# Interface substitutions in a nanobody designed against an Actinomycetes bacterium cyclase

Target cyclase: MITLFIRHGVNDFDSFKKGYDDLKPIRDKLGVLKDAMYTEVGNENNITVTHTFATQELVDNFLTSSELQAAVNDLGVIADSFTAVITEQV

Starting nanobody, numbered sequentially along the chain: QVQLVESGGGLVQPGGSLRLSCAASGFTLRRSFLSWVRQAPGEGFEWVSSITTTGKTGDGDSAKGRFTTSRDDAKNTLYLQMSNLQPEDTGVYYCATAIFAYLRGADDSWGQGTQVTVSS

All structures and binding effects described here are model predictions, and experiments might show something different.

## CDR1, CDR2 and the central CDR3 residues

The first variant combines Phe33Tyr in CDR1, Thr54His in CDR2 and Ala101Asn in CDR3. In the starting nanobody, Phe33 rests against target Leu63, Thr54 hydrogen-bonds to target Asp60, and Ala101 grazes target Gln69. The variant underperforms in silico and is discarded. No reliable binding mode emerges; the larger side chains may crowd the interface, but their effects cannot be separated.

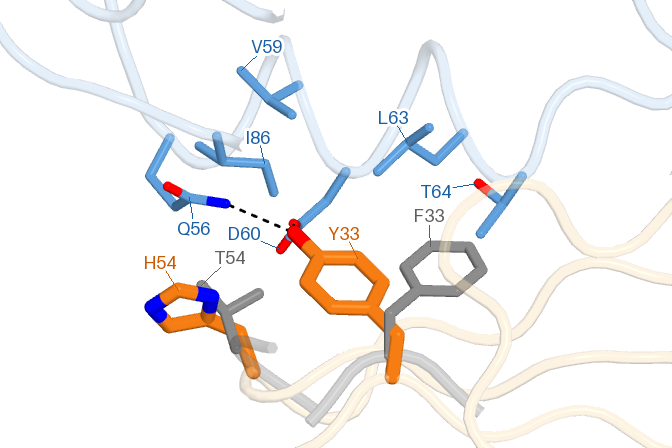
Phe33Tyr and Thr54His near target Asp60, Leu63 and Thr64, with old side chains in gray, new ones in orange and target residues in blue. These views use one predicted model apiece and draw its polar contacts as dashes; only those that persist from model to model count as bonds in the text.

Ser50Asp and Lys56Gly in CDR2 are next combined with Ile99Phe in CDR3. Ser50 has no steady partner, Lys56 meets target Asn61, and Ile99 lies against target Leu63 and Ala84. This set also underperforms the parent sequence in silico. Its placement is uncertain, leaving the added charge, lost lysine contact and bulky ring all as possible causes.

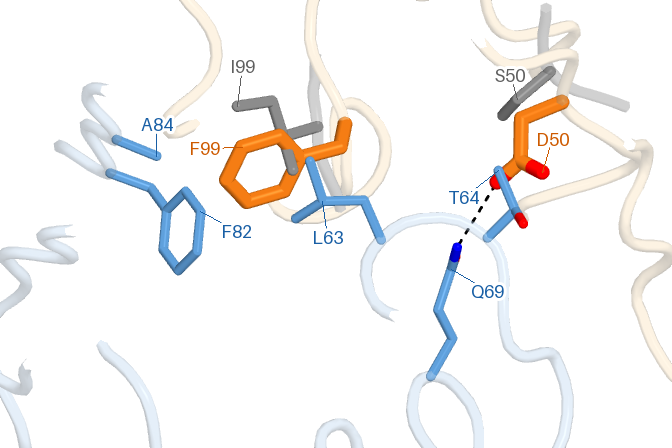
Ile99Phe and Ser50Asp near target Leu63, Thr64 and Ala84.

Tyr102Gln replaces a CDR3 ring that lies along target Gln69, Val72 and Asn73 and hydrogen-bonds to the backbone of Gln69 and Asn73. In silico the variant is about level with the parent sequence, which is retained. Gln102 hydrogen-bonds to target Gln69 and Asn73, while binder Leu103 picks up target Val72. These contacts may compensate for the missing ring.

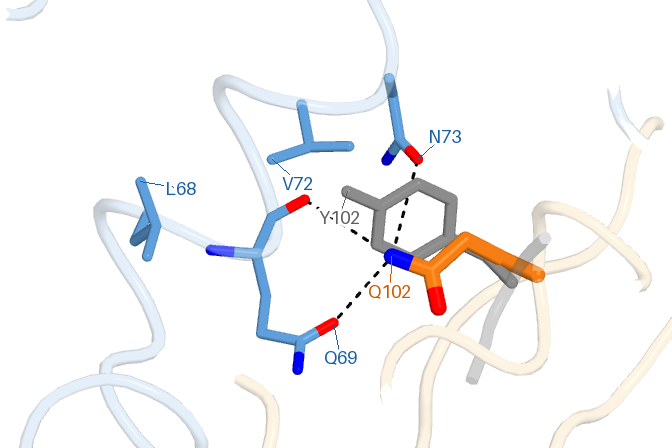
Tyr102Gln beside target Gln69, Val72 and Asn73.

Thr54Ser and Gly58Ala in CDR2 accompany Leu103Ser in CDR3. Thr54 bonds to target Asp60, Gly58 skims target Thr64, and Leu103 covers target Val77, Ala79 and Phe82. The combination underperforms in silico and is not kept. Lost nonpolar contact could contribute, although without a dependable complex the CDR2 changes remain equally plausible causes.

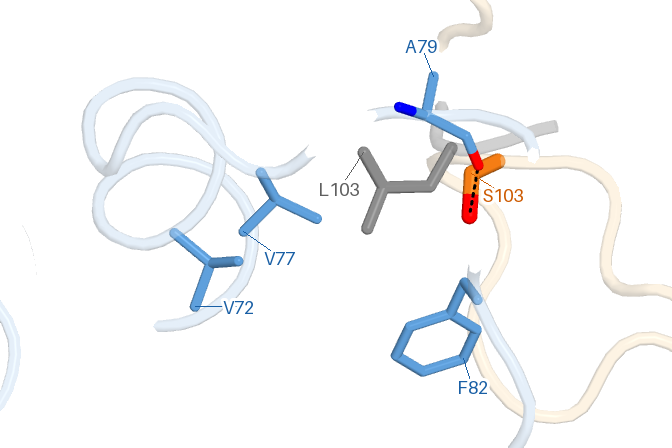
Leu103Ser near target Val72, Val77, Ala79 and Phe82.

## CDR3 positions 99 to 102

Ile99Ser alone alters the side chain facing target Leu63 and Ala84. The result underperforms the parent sequence in silico, with no well-defined complex. Serine is probably too small and polar to cover this hydrophobic surface.

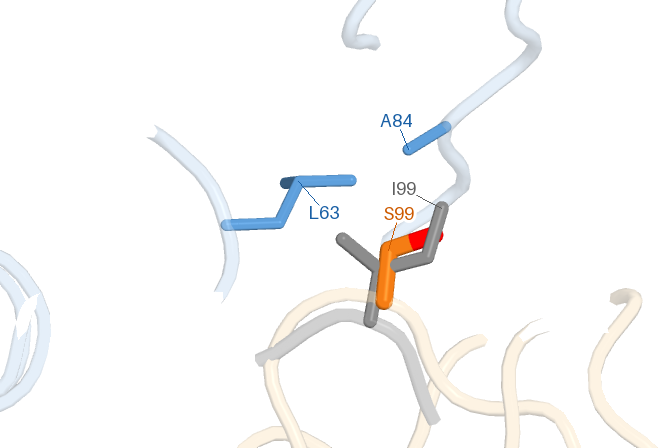
Ile99Ser opposite target Leu63 and Ala84.

Ile99Met changes the same contact with target Leu63 and Ala84. This variant outperforms in silico and becomes the parent sequence. Met99 keeps target Leu63, reaches Ile86 and hydrogen-bonds through its own backbone to Gln69. Binder Phe100 gains target Ile6, while binder Tyr102 loses target Val72 and its bonds to the target backbone. The longer, flexible methionine appears to fit the nonpolar surface better than branched isoleucine.

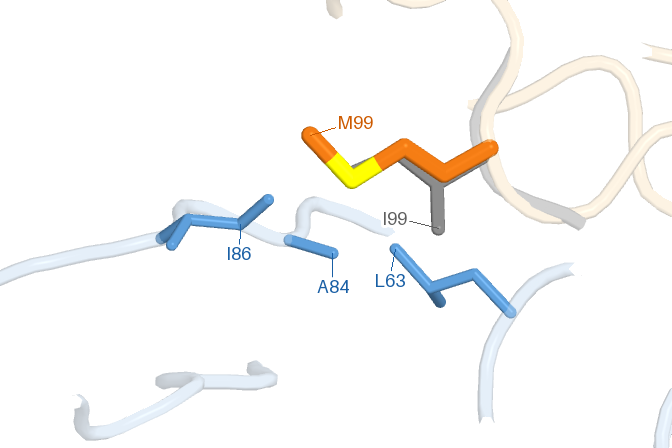
Ile99Met with target Leu63, Ala84 and Ile86.

Met99Asp puts a carboxylate where methionine meets target Leu63 and Ile86. It underperforms in silico by a wide margin, so methionine stays. No convincing arrangement is predicted, consistent with the cost of burying a charge against hydrocarbon side chains.

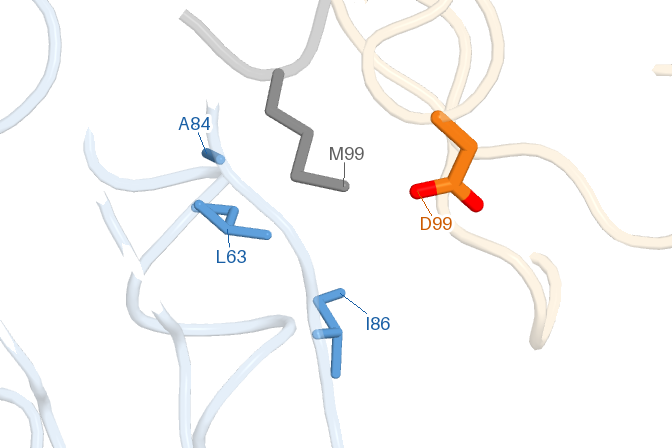
Met99Asp, laid onto the earlier design's pose, near target Leu63, Ala84 and Ile86.

Lys56Asp, Gly58Asn and Met99Ser are introduced together. Lys56 contacts target Asp60 and hydrogen-bonds to Asn61, Gly58 brushes target Thr64, and Met99 covers target Leu63 and Ile86. The variant greatly underperforms in silico and cannot be placed reliably. Serine at 99 is already unfavorable alone, and the new aspartate may also repel target Asp60.

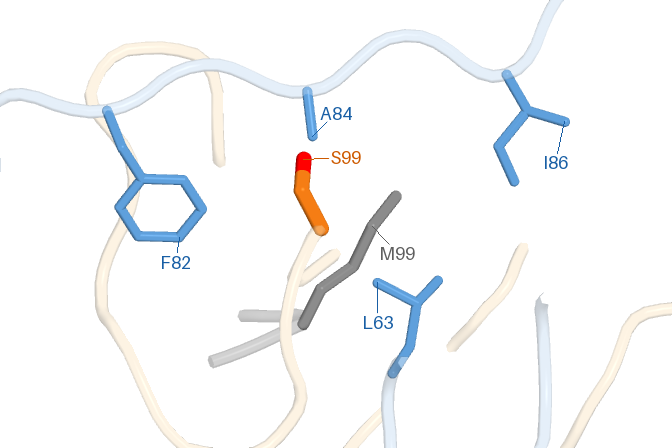
Met99Ser near target Leu63, Phe82, Ala84 and Ile86.

Phe100Leu exchanges a ring nestled among target Ile6, Leu63, Val72 and Phe82 for an aliphatic group. In silico, leucine underperforms and is dropped. The binding mode becomes uncertain, suggesting that this site needs the size or flat shape of phenylalanine as well as hydrophobicity.

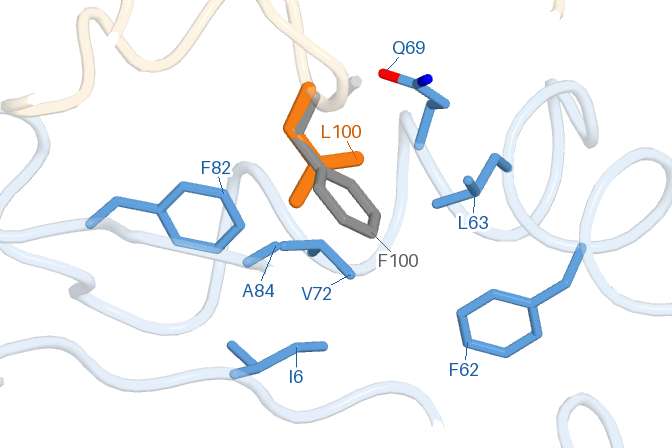
Phe100Leu among target Ile6, Leu63, Val72 and Phe82.

Tyr102Leu replaces a ring that now lies along target Gln69, Ala70 and Asn73. Performance in silico is essentially unchanged, and the parent sequence stands. Leu102 touches only target Asn73. Elsewhere, binder Met99 gains target Ala84, while framework Trp47 and Asp61 lose target Thr64 and Ser66, respectively. The tyrosine seems to contribute little that is irreplaceable.

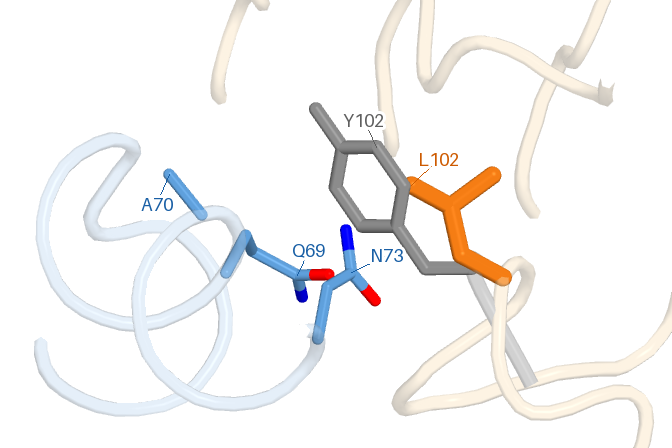
Tyr102Leu beside target Gln69, Ala70 and Asn73.

## CDR3 and the target surface from Val72 to Thr83

Arg30Ser and Ser32His in CDR1 are combined with Leu103Asp and Ala106Pro in CDR3. Neither CDR1 residue has a steady target partner; Leu103 contacts target Val72, Val77, Ala79 and Phe82, and Ala106 pairs backbone to backbone with Phe82. The variant outperforms in silico, and all four substitutions are carried forward.

The nanobody shifts, and the Asp103 backbone bonds to target Asn73, while the other new residues make no lasting contact. Binder Phe100 gains target Leu68 and Gln69, and binder Ala101 gains target Ile78, although binder Thr52 loses its bond to target Asp60. Proline may reshape the loop and aspartate may suit its new surroundings, but no single substitution can be credited.

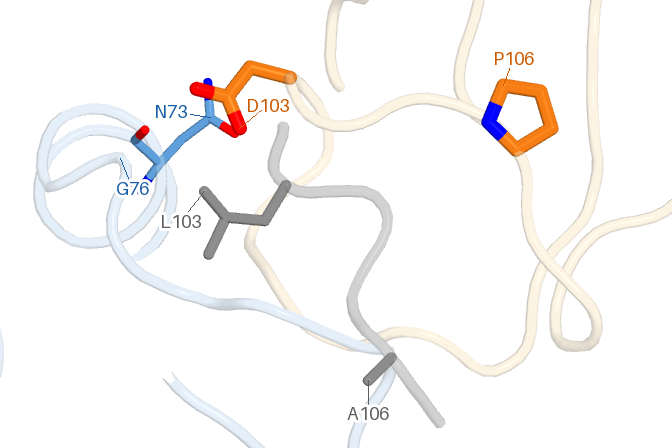
Leu103Asp and Ala106Pro, with the old binder laid onto the new pose, near target Asn73 and Gly76.

The next variant carries Phe33Met, Thr54Tyr, Lys56Leu and Arg104Tyr. Phe33 touches target Leu63, Thr54 and Lys56 bond to target Asp60 and Asn61, respectively, and Arg104 runs along target Ile78 to Asp80, bonding to the Ala79 backbone. It underperforms heavily in silico and is set aside. Met33, Tyr54 and Leu56 all find contacts, but Tyr104 retains only target Ile78, and binder Asp107 loses its bonds to target Ser81. Removing positive charges near target Asp60 and Asp80 may contribute.

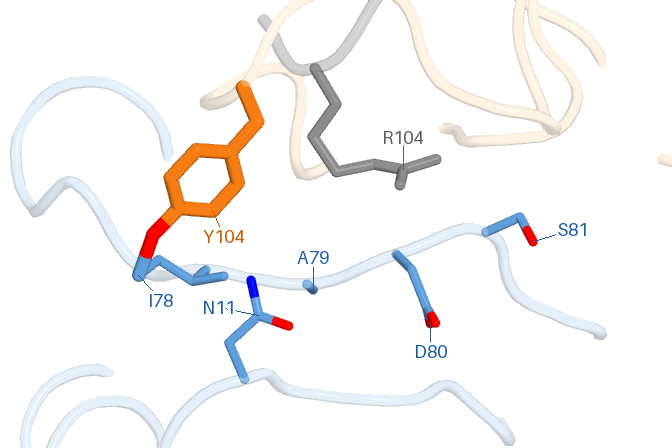
Arg104Tyr beside target Ile78, Ala79, Asp80 and Ser81.

Phe100Tyr, Tyr102Asn and Asp103Asn alter the middle of CDR3. Phe100 sits against target Leu68, Gln69, Val72 and Phe82, while the other two residues bond through their backbones to target Asn73. The trio underperforms in silico and is not adopted. Tyr100 keeps only target Val72, Asn102 touches target Asn73, and Asn103 bonds to the target Val77 backbone. Binder Arg104 also loses target Ala79. One possible cause is a poor fit of the added hydroxyl in a largely nonpolar site.

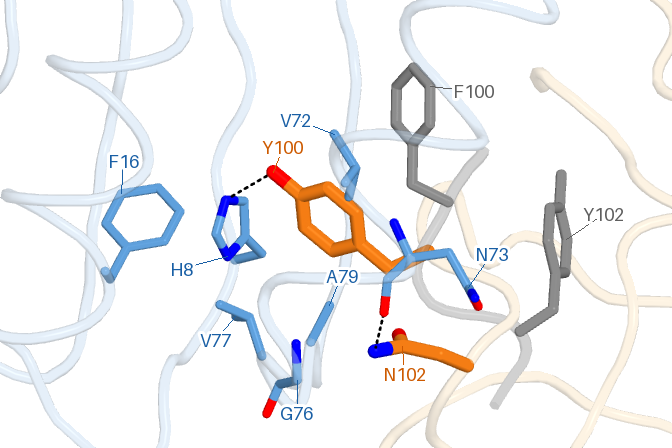
Phe100Tyr and Tyr102Asn near target Val72, Asn73 and Val77.

Leu34Met in CDR1 comes with Tyr102Phe and Asp108Ser in CDR3. Of the old residues, only Tyr102 steadily engages the target, through a backbone bond to Asn73. This variant outperforms in silico by a large margin and becomes the parent sequence.

The nanobody repositions, setting Phe102 against target Val72, Val77 and Phe82. Binder Phe33 and Trp47 gain target Thr64, and binder Thr52 regains its bond to target Asp60, while some CDR3 contacts, including that of Phe100 with target Leu68, are lost. Removing the hydroxyl plausibly lets the ring enter the hydrophobic patch once covered by binder Leu103, though the other two substitutions may help indirectly.

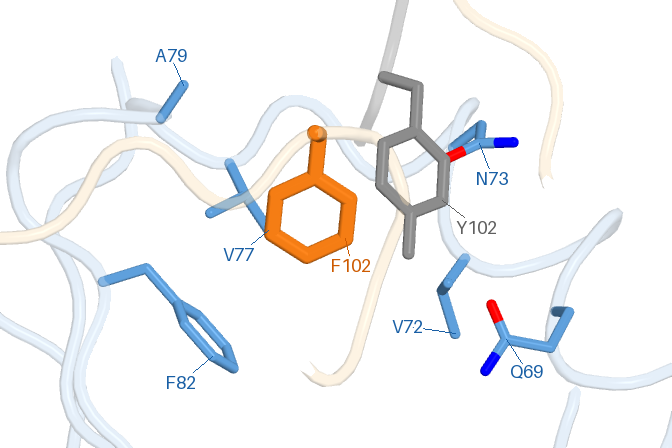
Tyr102Phe with target Val72, Val77 and Phe82.

## The CDR3 backbone and flanking contacts

Gly105Leu adds a side chain to a residue whose backbone hydrogen-bonds to that of target Ala79. In silico it underperforms sharply, and glycine is kept. Leu105 merely grazes Ala79, and the nanobody moves, losing the Phe33 and Trp47 contacts with target Thr64 and the Thr52 bond to target Asp60. The loop probably depends on glycine's small size or conformational freedom.

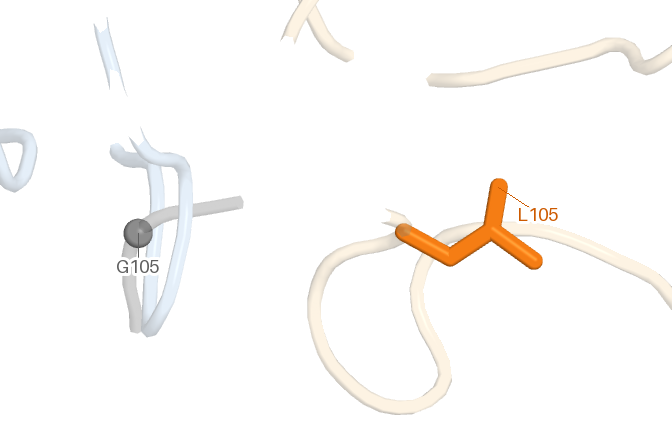
Gly105Leu, with the old binder laid onto the new pose and no target residue close enough to be drawn.

Phe33Ser, Thr52Asp, Gly105Ala and Pro106Ala span all three CDRs. On the target, Phe33 contacts Leu63 and Thr64, Thr52 bonds to Asp60, Gly105 bonds to Ala79, and Pro106 now meets Thr83. Together the substitutions greatly underperform the parent sequence in silico. No dependable complex results; repulsion from target Asp60, lost aromatic packing and an altered loop are all candidate explanations.

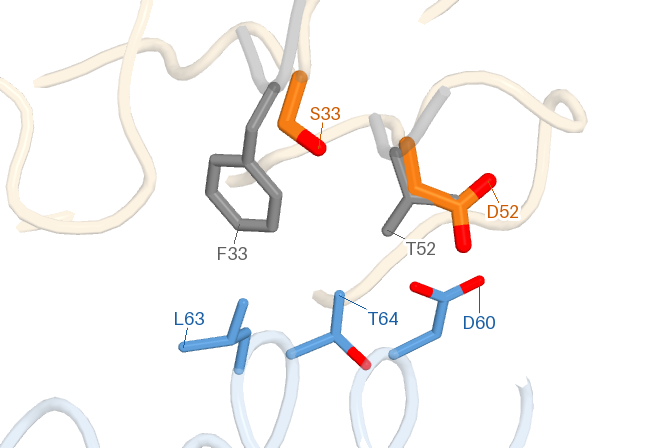
Phe33Ser and Thr52Asp, laid onto the earlier design's pose, near target Asp60, Leu63 and Thr64.

Arg104Asn changes a residue that lies against target Ala79 and pairs with its backbone. The variant underperforms severely in silico, so arginine remains. Asn104 still bonds to the target Ala79 backbone and also touches Ile78, so local contacts do not explain the result. The cause may lie in an accompanying shift that separates binder Phe33 and Trp47 from target Thr64 and breaks the bond from binder Asp61 to target Ser66.

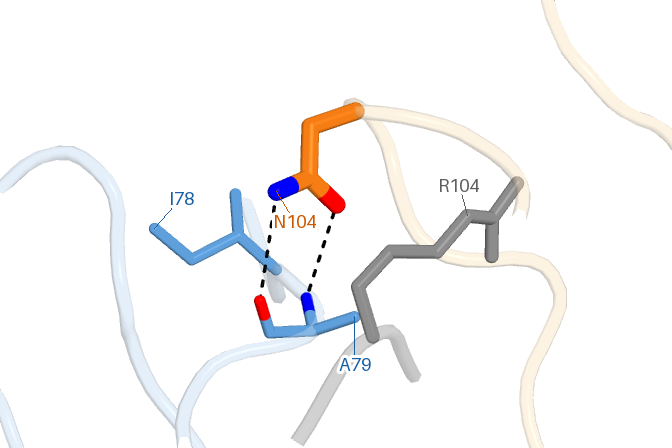
Arg104Asn, with the old binder laid onto the new pose, beside target Ile78 and Ala79.

Thr57Leu in CDR2 joins Ala101Gln, Asp103Ser and Gly105Asn. Thr57 lightly touches target Thr64, Ala101 skims target Gln69 and Asn73, Asp103 rests on target Phe82, and Gly105 bonds to target Ala79. In silico this set strongly underperforms the parent sequence, and its placement is unresolved. Replacing Gly105 is a reasonable suspect given the leucine result, but is not isolated here.

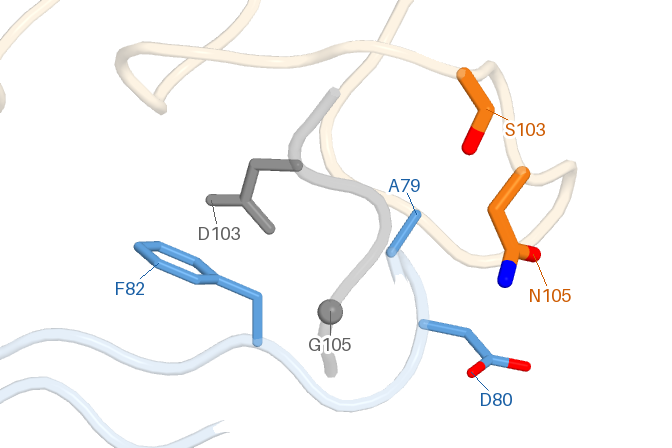
Gly105Asn and Asp103Ser, laid onto the earlier design's pose, near target Ala79, Asp80 and Phe82.

Phe100Glu, Asp103Asn and Pro106Ile are made together. Phe100 contacts target Leu63, Gln69, Val72 and Phe82, Asp103 meets target Phe82, and Pro106 meets target Thr83. The variant underperforms in silico by a wide margin and gives no trustworthy binding mode. A charge in the hydrophobic site is a likely liability, perhaps compounded by the loss of proline's rigidity.

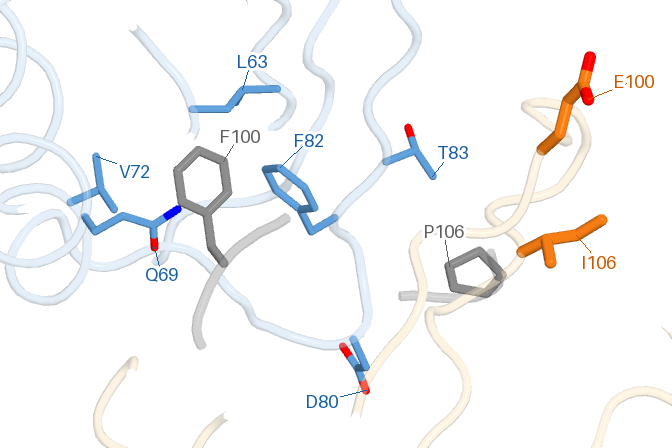
Phe100Glu and Pro106Ile, laid onto the earlier design's pose, near target Leu63, Val72, Phe82 and Thr83.

## The interface as a whole

The best design carries Arg30Ser, Ser32His, Leu34Met, Ile99Met, Tyr102Phe, Leu103Asp, Ala106Pro and Asp108Ser. It far outperforms the starting nanobody in silico, and its interface is predicted with confidence.

Final nanobody: QVQLVESGGGLVQPGGSLRLSCAASGFTLSRHFMSWVRQAPGEGFEWVSSITTTGKTGDGDSAKGRFTTSRDDAKNTLYLQMSNLQPEDTGVYYCATAMFAFDRGPDSSWGQGTQVTVSS

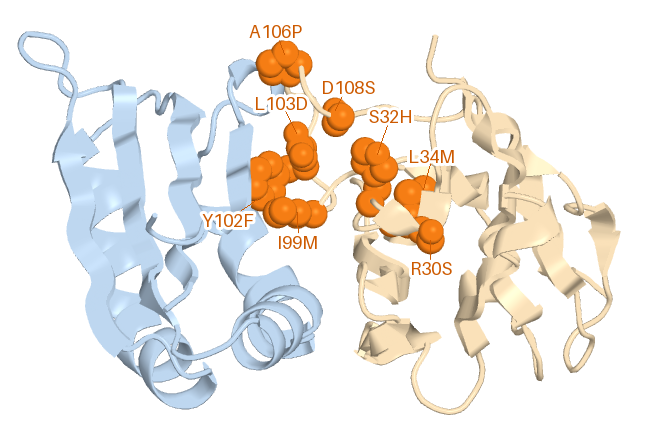
The final complex, with the target in pale blue, the binder in pale orange and side chains that differ from the start as orange spheres.

The predictions favor a hydrophobic CDR3 core: flexible methionine at 99 against target Leu63, Ala84 and Ile86, phenylalanine at 100 against target Leu63, Val72 and Phe82, and phenylalanine at 102 against target Val72, Val77 and Phe82. Single substitutions support the first two choices, whereas Phe102, Asp103 and Pro106 are supported only in combinations. Arg104 and Gly105, whose backbones pair with target Ala79, are each strongly preferred to the single replacement tested.

Around this core, the favored design keeps aromatic Phe33 and Trp47 against target Thr64, the hydroxyl-bearing Thr52 and Thr54 at target Asp60, and Lys56 at target Asp60 and Asn61. Framework Asp61 and Lys64 hydrogen-bond to target Ser66.

The predictions disfavor small polar or acidic residues at binder position 99, leucine at 100, asparagine at 104 and bulk at 105. Combined substitutions also argue, less directly, against polar groups at 100 and negative charges facing target Asp60.